Side-chain swaps in a nanobody against a MarR-type protein

The target is an HTH marR-type domain-containing protein from Oceanospirillaceae: MNHDANPGFLFADIGRLMRQRFQQQLDHSELTYAQARALIYISRYPGSRQVELAELMEIQPITLARLIDLLQQQQLVERRADPRDRRAYRLHTTAAAQNPLQQIRQIGAGIYEQMMDGLDARQRDELASSLVQIRSNLSGSQTPASTHPEPQPI

The starting binder is a nanobody of 126 residues: QVQLVESGGGLVQAGDSLRLSCAASGRTDVLAAMAWFRQAPGKEREFVAAIDLEGGGTYYADSVRGRFTISKDNAKNTVNLRMNSLKSEDTAIYYCAATYAFWFFSSFKPKEFNYWGQGTQVTVSS

Predicted structure:
């Protein structure tokens, strides 16, 4: 066993390859990869402020603002006024986003099945369990706040 | 490691409302999403609704959108399904499900869910 190998580089390579395949399959879509990614995040965190969402997505606020403008022009996203801060907006997907989001999820599910090809059910379960533990280790290295902000106040 | 217990099923008339609850116990900190599925006699188990446990985003099958509402109660590790305007075609065994790997690749197929409850019967009479 080569214990000089760093599995961390495999995570980065796998992530890059997954994004590349996702981008290729979006070529038949009206959405770019960046737009699809933003739509996914808004659907997962409905009612988030734009700055919070940009932080979650690890992109610049100005970049997200442009993506939201494009998605709003396509009627997939709406900005709702924040009742507690008139200078802020809270982001929501619209009903028109349901079909694009379903197509995005189907692309992702197809990529997942391709990734798992050659792994049996036991191997997939063990992999998932290990990845969950790794995620917990990285999340637990920070002092958890007892008042974690909820992503969706009214 | 994770146990799911459904409650709230029963017999109701068409047009009525019903609320199902699913209590999660055990190692619930690893869960990414919870969902409801249903299985009518002679049919395959089908997706009803899901909730992202981190961000709170909700997802619905077309057949129930606008009538059903999924929600979570973080203090009780409970996910609820409020079912309004029930129809006879909503008659099924309703199963609570949970998964630790959800959001990028979810197509809401049963195979994507790692933990399942025993099911609760919902019967809607005309």
């Amino acid at each position: 066993m080569n214990h000089d190998a760093n599995p961390g580089f495999l995570f980065a390579d796998i992530g890059r390859l997954m994004r590349q395949r996702f981008q290729q399959q979006l070529d038949h879509s009206e959405l770019t990869y960046a737009q699809a990614r933003a739509l996914i995040y808004i659907s997962r965190y409905p009612g988030s402020r734009q700055v919070e969402l940009a932080e979650l997505m690890e992109i610049q606020p100005i970049t997200l603002a442009r993506l939201i403008d494009l998605l709003q022009q396509q009627q997939l996203v709406e900005r709702r006024a924040d009742p507690r801060d008139r200078r802020a907006y809270r982001l929501h997907t619209t009903a028109a986003a349901q079909n694009p989001l379903q197509q995005i999820r189907q692309i992702g599910a197809g990529i997942y099945e391709q990734m798992m090809d050659g792994l049996d059910a036991r191997q997939r379960d063990e992999l998932a369990s290990s990845l969950v533990q790794i995620r917990s280790n990285l999340s637990g290295s920070q002092t958890p706040a007892s008042t974690h902000p909820e992503p969706q106040p009214i | 490691q994770v146990q799911l217990v459904e409650s709230g099923g029963g017999l109701v008339q068409a047009g009525d409302s019903l609320r199902l609850s699913c209590a999660a116990s055990g190692r619930t900190d690893v869960l990414a999403a919870m969902a409801w599925f249903r299985q009518a006699p002679g049919k395959e188990r089908e997706f009803v609704a899901a909730i992202d446990l981190e961000g709170g985003g909700t997802y619905y099958a077309d057949s129930v959108r606008g009538r059903f509402t999924i929600s979570k109660d973080n203090a009780k590790n409970t996910v609820n399904l409020r079912m309004n305007s029930l129809k006879s075609e909503d008659t099924a065994i309703y199963y609570c499900a949970a998964t630790y790997a959800f959001w990028f690749f979810s197509s809401f197929k049963p195979k994507e869910f790692n933990y399942w409850g025993q099911g609760t019967q919902v019967t809607v009479s005309s």

The site is mostly helical. At the start, the binder's CDR2 loop meets target R44 through salt bridges from D52 and E54 and a backbone hydrogen bond from G57. In CDR3, Y100 rests on target A128 and V132, F105 rests on target M18 and G108, and K111 pairs with target E113. V30 in CDR1 also lies against target V132.

All structures and binding outcomes here are computational estimates, and none has been measured. Swaps are always in the binder, and numbering runs sequentially along each chain, with no antibody scheme.

1. Explain whether the E54->W variant gains or loses predicted affinity compared with the starting design. It loses affinity. E54 in CDR2 forms a salt bridge with target R44 and lies against target Y45, to which it also hydrogen-bonds. Tryptophan gives all this up and rests on target P144 instead. A neutral ring is probably a poor substitute for a carboxylate beside an arginine and a tyrosine hydroxyl.

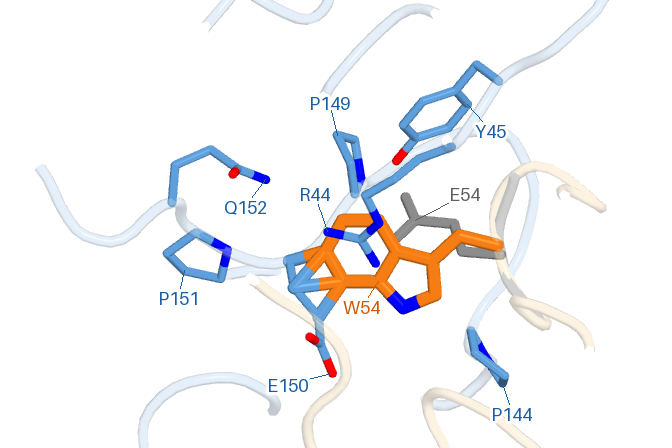
E54->W near target R44, Y45 and P144, with the old side chain gray, the new one orange and target residues blue. Throughout, dashed lines are the polar contacts of just the one model drawn; a bond that most other predictions lack is treated as absent in the text.

2. Does V30->A/F104->L/F105->D leave predicted binding unchanged? No, binding goes down. Alanine loses the contact of V30 with target V132. In CDR3, F104 has no consistent partner in the starting design, and leucine only grazes target R105. Aspartate at 105 gives up target M18 and G108, the binder shifts, and its F108 leaves target R105. Putting a charge in place of a ring on a nonpolar patch is a plausible cost, though the swaps cannot be judged separately.

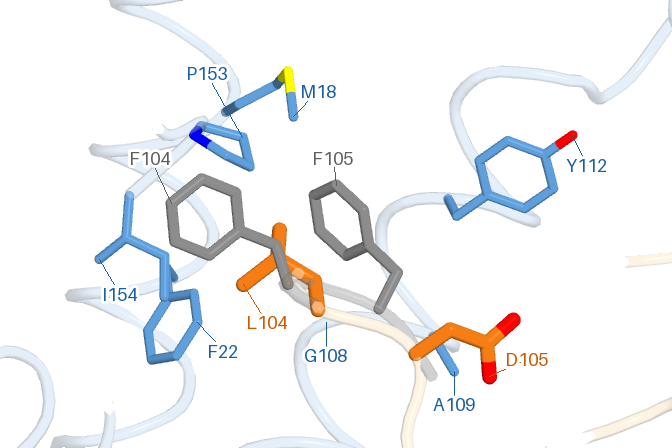
F104->L/F105->D with target M18, F22, G108 and Y112.

3. Indicate whether G55->S/Y100->L/F105->V raises, lowers or preserves modelled binding. It lowers it sharply. Beforehand, G55 skims target R44, Y45 and P46, while Y100 and F105 lay their rings against target helices. The variant cannot be placed reliably on the target, so its new contacts are unknown. Smaller side chains may fill the rings' places poorly, or the CDR2 turn may need glycine.

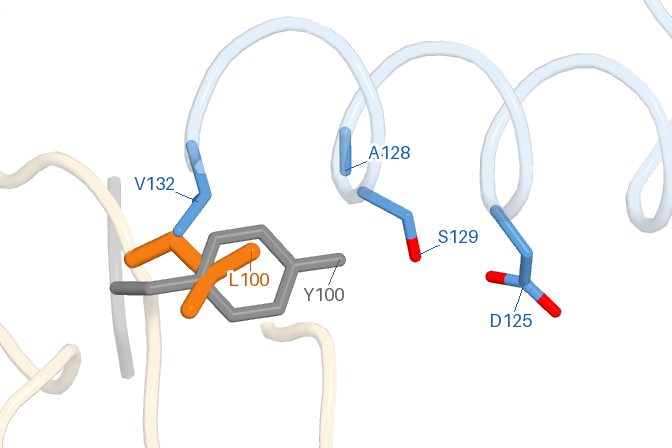
Y100->L with target D125, A128, S129 and V132.

4. Does the F102->G variant weaken or strengthen the predicted association? It strengthens it, and becomes the best design so far. Neither phenylalanine nor glycine at this CDR3 position keeps a contact with the target, so the contacts do not explain the gain. Removing an unused ring and freeing the backbone may help neighboring residues settle.

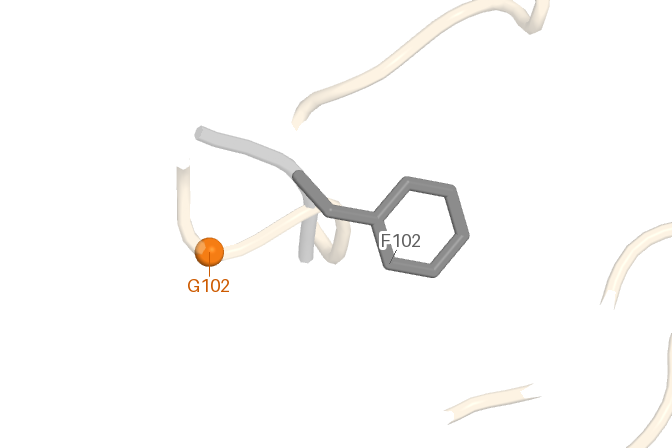
F102->G, with no target residue close enough to be drawn.

5. True or false: V30->I/G55->F/F105->Y is expected to outperform the best design so far. False, it falls far short. In the design carrying G102, V30 touches target V132 and its backbone bonds to target R135. F105 lies on target F22 and G108, with a backbone hydrogen bond to target A109. The variant yields no trustworthy arrangement to compare with this. Every swap adds bulk, most of all at G55 beside target R44, so crowding is a possible cause.

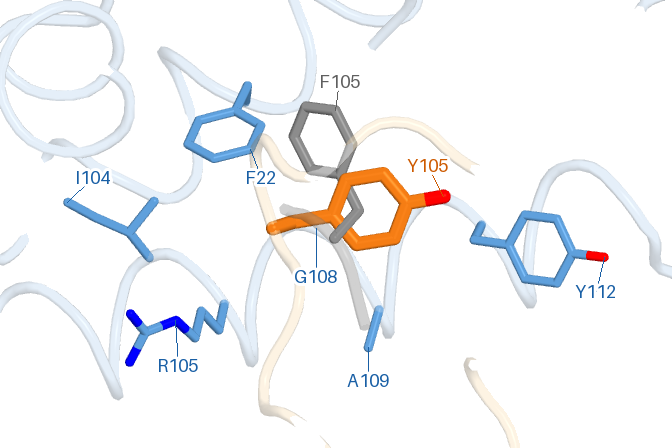
F105->Y with target F22, G108, A109 and Y112.

6. Explain whether the S106->I variant gains or loses computed affinity. It gains affinity, and the swap is carried forward with G102. Serine in CDR3 only brushes target R105, and isoleucine only brushes target R105 and A109, but the binder as a whole moves. Binder D29 now meets target V132, V30 meets target S129, and Y100 trades target V132 for R124. Hydrogen bonds from V30 to target R135 and from Y59 to target S43 disappear. The branched side chain may help by reshaping the loop more than by its own contacts.

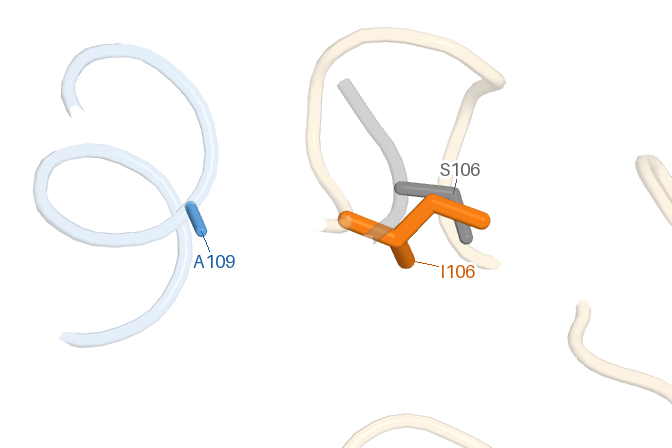
S106->I beside target A109.

7. Does Y59->E/Y100->H/W103->Y leave predicted binding unchanged? No, binding goes up, and all three swaps join the best design so far. Glutamate at 59 drops tyrosine's hydrogen bond to target Q102 and finds no lasting partner. H100 stays against target R124 and A128 and adds a hydrogen bond to target D125. Y103 gives up tryptophan's contact with target R44, but keeps its packing and backbone bond with target R105 and gains a further hydrogen bond there. Elsewhere, binder F104 gains contact with target S43, and K111 forms a salt bridge with target E113. Smaller polar rings may suit these charged surroundings, although no single swap can take the credit.

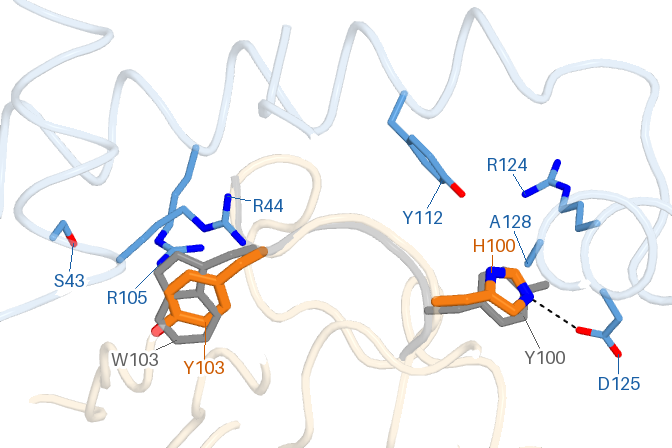
Y100->H/W103->Y with target R44, R105, R124, D125 and A128.

8. Indicate whether F104->W raises, lowers or preserves modelled binding. It lowers it. By now F104 nestles among target I40, S43, R44, L101, I104 and R105, where aliphatic side chains and arginine stems offer a good setting for a phenyl ring. Tryptophan keeps most of these neighbors but loses target R44. The larger indole probably fits the pocket less well.

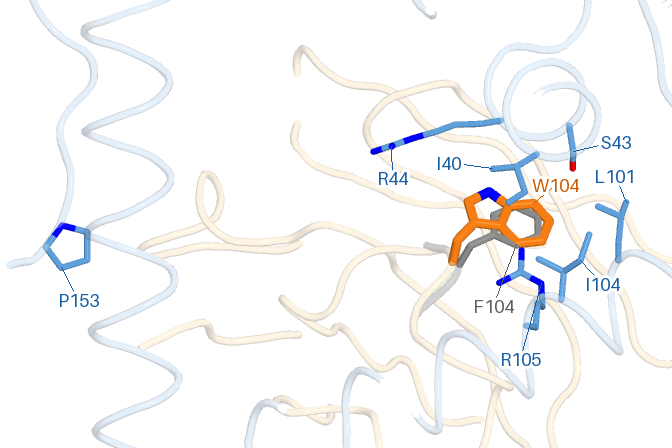
F104->W among target I40, S43, R44, L101, I104 and R105.

9. Does the G57->I variant weaken or strengthen the computed association? It weakens it. The backbone of G57 hydrogen-bonds to that of target R44, whereas isoleucine leans on target S43. Binder Y103 loses its hydrogen bonds to target R105, and F104 loses target S43. New packing of binder E54 on target R44 and binder Y115 on target D125 does not compensate. Having no side chain probably lets glycine bring the two backbones together.

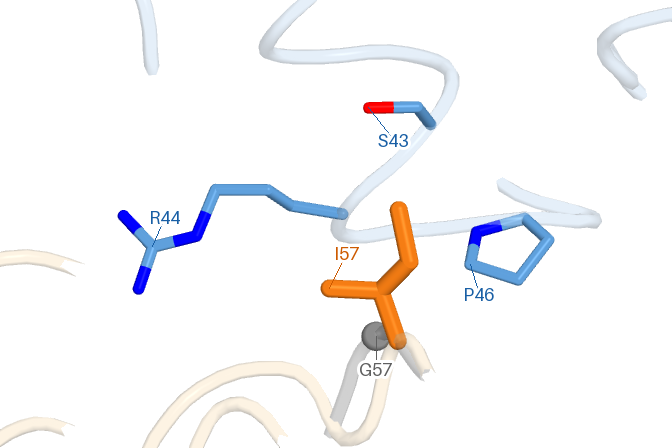
G57->I with target S43, R44 and P46.

10. True or false: D29->Y/E54->F/F105->Y is predicted to bind more tightly than the best design so far. False, it does much worse. In CDR1, D29 rests on target V132, which tyrosine hardly reaches. Phenylalanine at 54 loses target Y45. Tyrosine at 105 keeps target M18, G108 and Y112 but loses target I154, and the binder shifts. The result agrees with the earlier cost of an aromatic residue at 54, though any of the swaps may contribute.

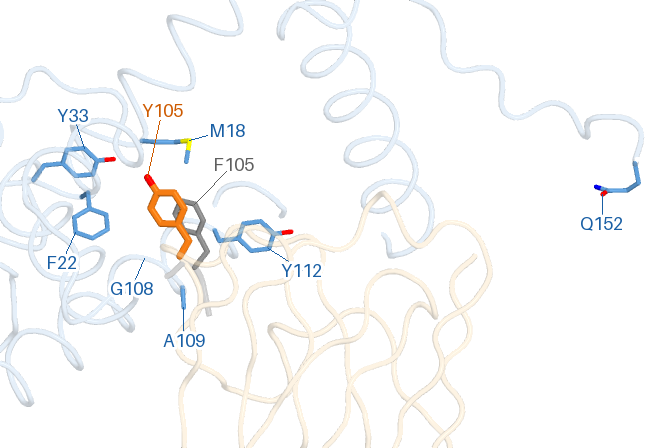
F105->Y with target M18, F22, G108 and Y112.

11. Explain whether the H100->K/S107->F/F108->D variant gains or loses predicted affinity. It loses a great deal. Lysine makes a salt bridge with target D125 but lacks histidine's packing on target R124 and A128. Phenylalanine at 107 loses even serine's light touch on the target, and aspartate at 108 loses target R105 despite their opposite charges. The binder moves: its F104 gains target F22 and G108, but D29, V30 and A101 lose contacts, and its E112 comes near the like charge of target E113. The new salt bridge seems too little to offset this disruption.

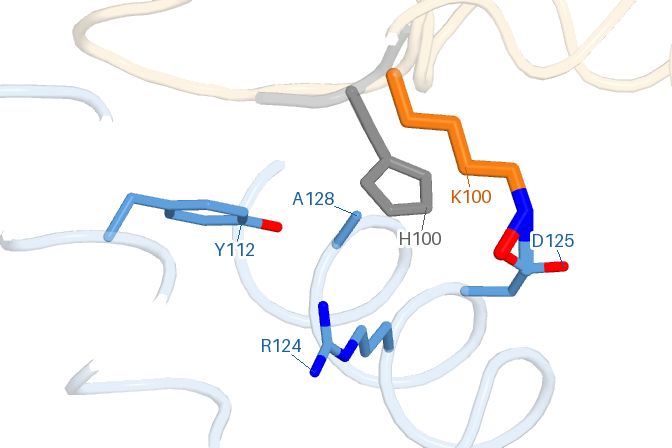
H100->K with target Y112, R124, D125 and A128.

12. Does G57->R leave modelled binding unchanged? No, binding drops steeply. Like isoleucine, arginine exchanges the backbone bond to target R44 for contact with target S43. Again binder Y103 loses its backbone bond to target R105, and F104 loses target S43. Arginine also puts a positive charge close to target R105, which may be why it costs more than isoleucine.

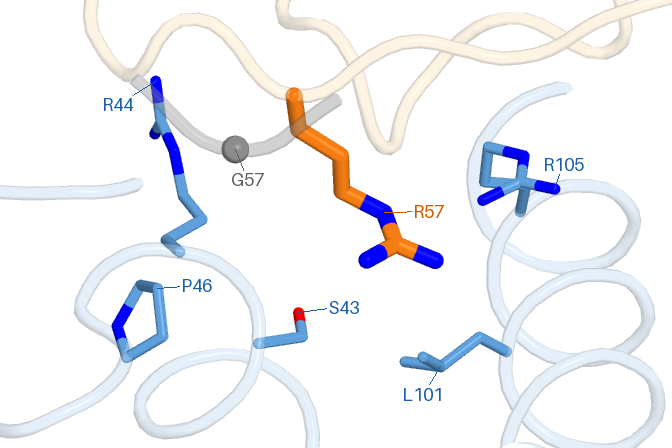
G57->R with target S43, R44 and R105.

13. Indicate whether V30->T/G56->D/F108->Y raises, lowers or preserves expected binding. It lowers it. Threonine keeps valine's contacts with target A128 and S129, and tyrosine stays on target R105. Aspartate at 56 forms a backbone bond with target R44, which glycine only skims. Binder E54 leaves target Y45 for a salt bridge with target R135, while H100 loses target R124 and F104 loses target S43. With gains and losses so mixed, the contacts point to no clear cause.

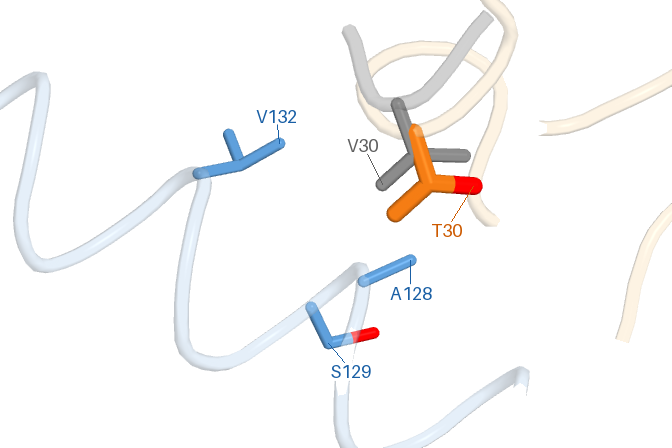
V30->T with target A128, S129 and V132.

14. Does the I106->V variant weaken or strengthen the predicted association? It does neither appreciably, and I106 stays. In the best design so far, the backbone of I106 hydrogen-bonds to target R105. Valine just grazes target R105 and A109, while binder Q1 gains a hydrogen bond to target S129. Both side chains are nonpolar and branch next to the backbone, so they may shape the loop similarly.

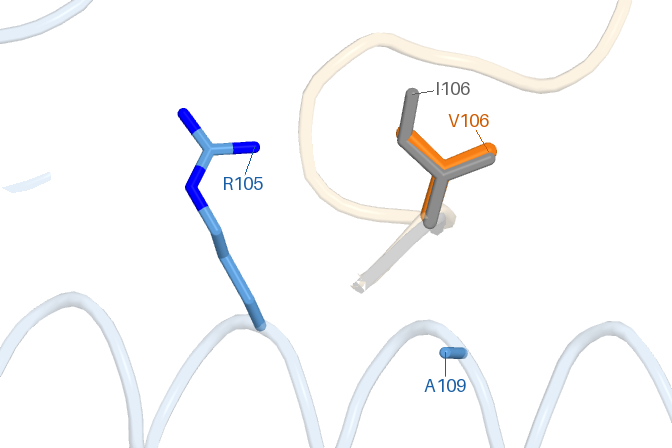
I106->V beside target R105 and A109.

15. True or false: V30->I/E59->Y/F104->W is expected to outperform the best design so far. False, it underperforms. Isoleucine adds target V132 to valine's contacts, and tyrosine at 59 reaches target R105 where glutamate has no partner. Tryptophan at 104, however, lies on target F22 and I40, away from most of the phenylalanine's pocket, and binder Y103 loses its backbone bond to target R105. Since F104->W also loses on its own, it is a likely contributor.

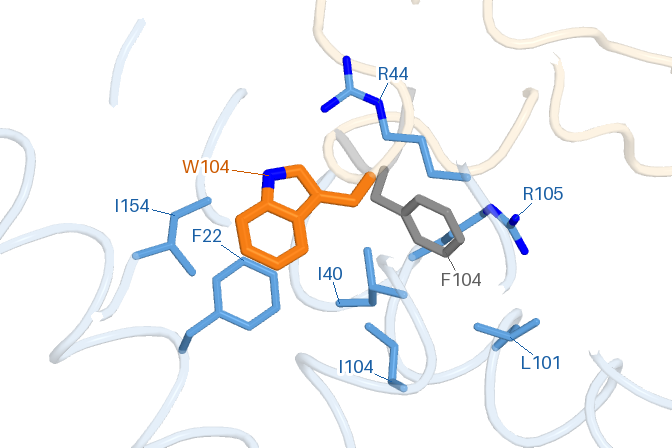
F104->W with target F22, I40, L101, I104 and R105.

16. Explain whether the R27->Q variant gains or loses computed affinity. Neither; affinity is about conserved, and R27 stays. This CDR1 arginine barely reaches target S129. Glutamine hydrogen-bonds to it, and binder V30 gains target V132. A hydrogen bond at the rim of an interface competes with water, which may explain the lack of benefit.

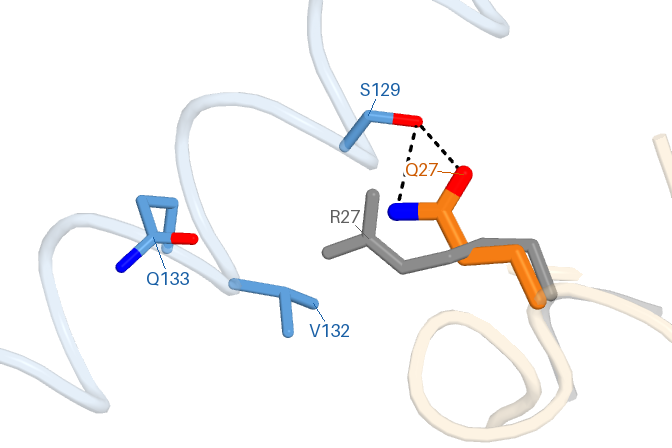
R27->Q with target S129, V132 and Q133.

17. Does D29->N leave predicted binding unchanged? Yes, essentially, and the swap is not kept. Aspartate and asparagine both rest against target V132. They are nearly the same shape and valine offers no charge to pair with, so the negative charge appears unimportant here.

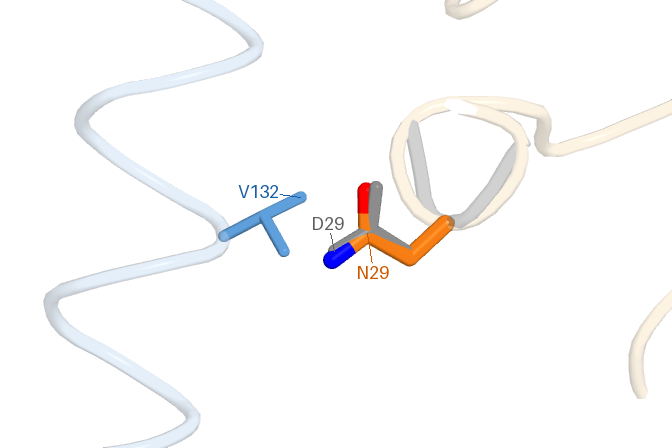
D29->N beside target V132.

18. Indicate whether V30->I/Y103->G/F104->W raises, lowers or preserves modelled binding. It lowers it greatly. Isoleucine keeps target A128 and S129, but glycine at 103 loses tyrosine's whole hold on target R105 and makes a backbone bond to target R44 instead. Tryptophan retains target I40 and I104 while moving toward target F22, Y33, A36 and R37. The binder shifts, its T58 takes over the backbone bond from G57 to target R44, and E54 leaves target Y45. Removing one ring while enlarging the next probably unseats CDR3, though their shares cannot be separated.

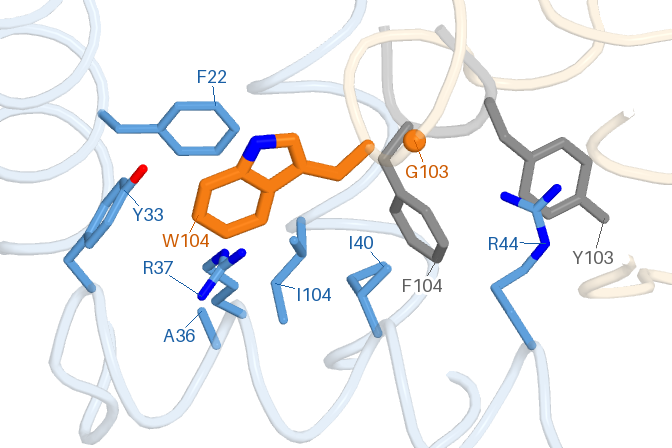
Y103->G/F104->W with target F22, Y33, I40, R44 and I104.

The best design overall is variant 7, which carries Y59->E/Y100->H/F102->G/W103->Y/S106->I. It is predicted to bind far better than the start, and its interface is modelled with confidence.

Its sequence is: QVQLVESGGGLVQAGDSLRLSCAASGRTDVLAAMAWFRQAPGKEREFVAAIDLEGGGTEYADSVRGRFTISKDNAKNTVNLRMNSLKSEDTAIYYCAATHAGYFFISFKPKEFNYWGQGTQVTVSS

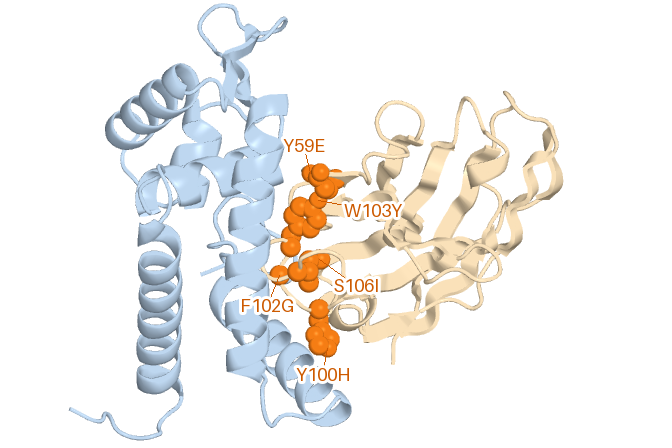
The final complex, with the target pale blue, the binder pale orange and the side chains that differ from the start as orange spheres.

The predictions favor a binder whose CDR3 carries the interface with rings of the appropriate size. Phenylalanine at 104 suits the pocket around target I40, L101 and I104 better than tryptophan does. F105 covers target M18, G108, Y112 and I154, and F108 rests on target R105. Every variant replacing either fares worse, though always alongside other swaps. Polar rings appear to suit the charged spots, with H100 at target D125 and Y103 at target R105, but these arrive together with E59. Binder K111 adds a salt bridge to target E113. Glycine at 102 and isoleucine or valine at 106 are favored, probably for the loop shape they allow.

In CDR2, the predictions favor glycine at 57 against the backbone of target R44, with acidic D52 and E54 near target R44 and Y45. CDR1 lies along target A128, S129 and V132, and tolerates amide side chains at 27 and 29. The changes to avoid, on these predictions, are bulk or positive charge at 57, an aromatic ring at 54, a larger ring at 104, and combinations that gain a polar contact at the expense of established packing.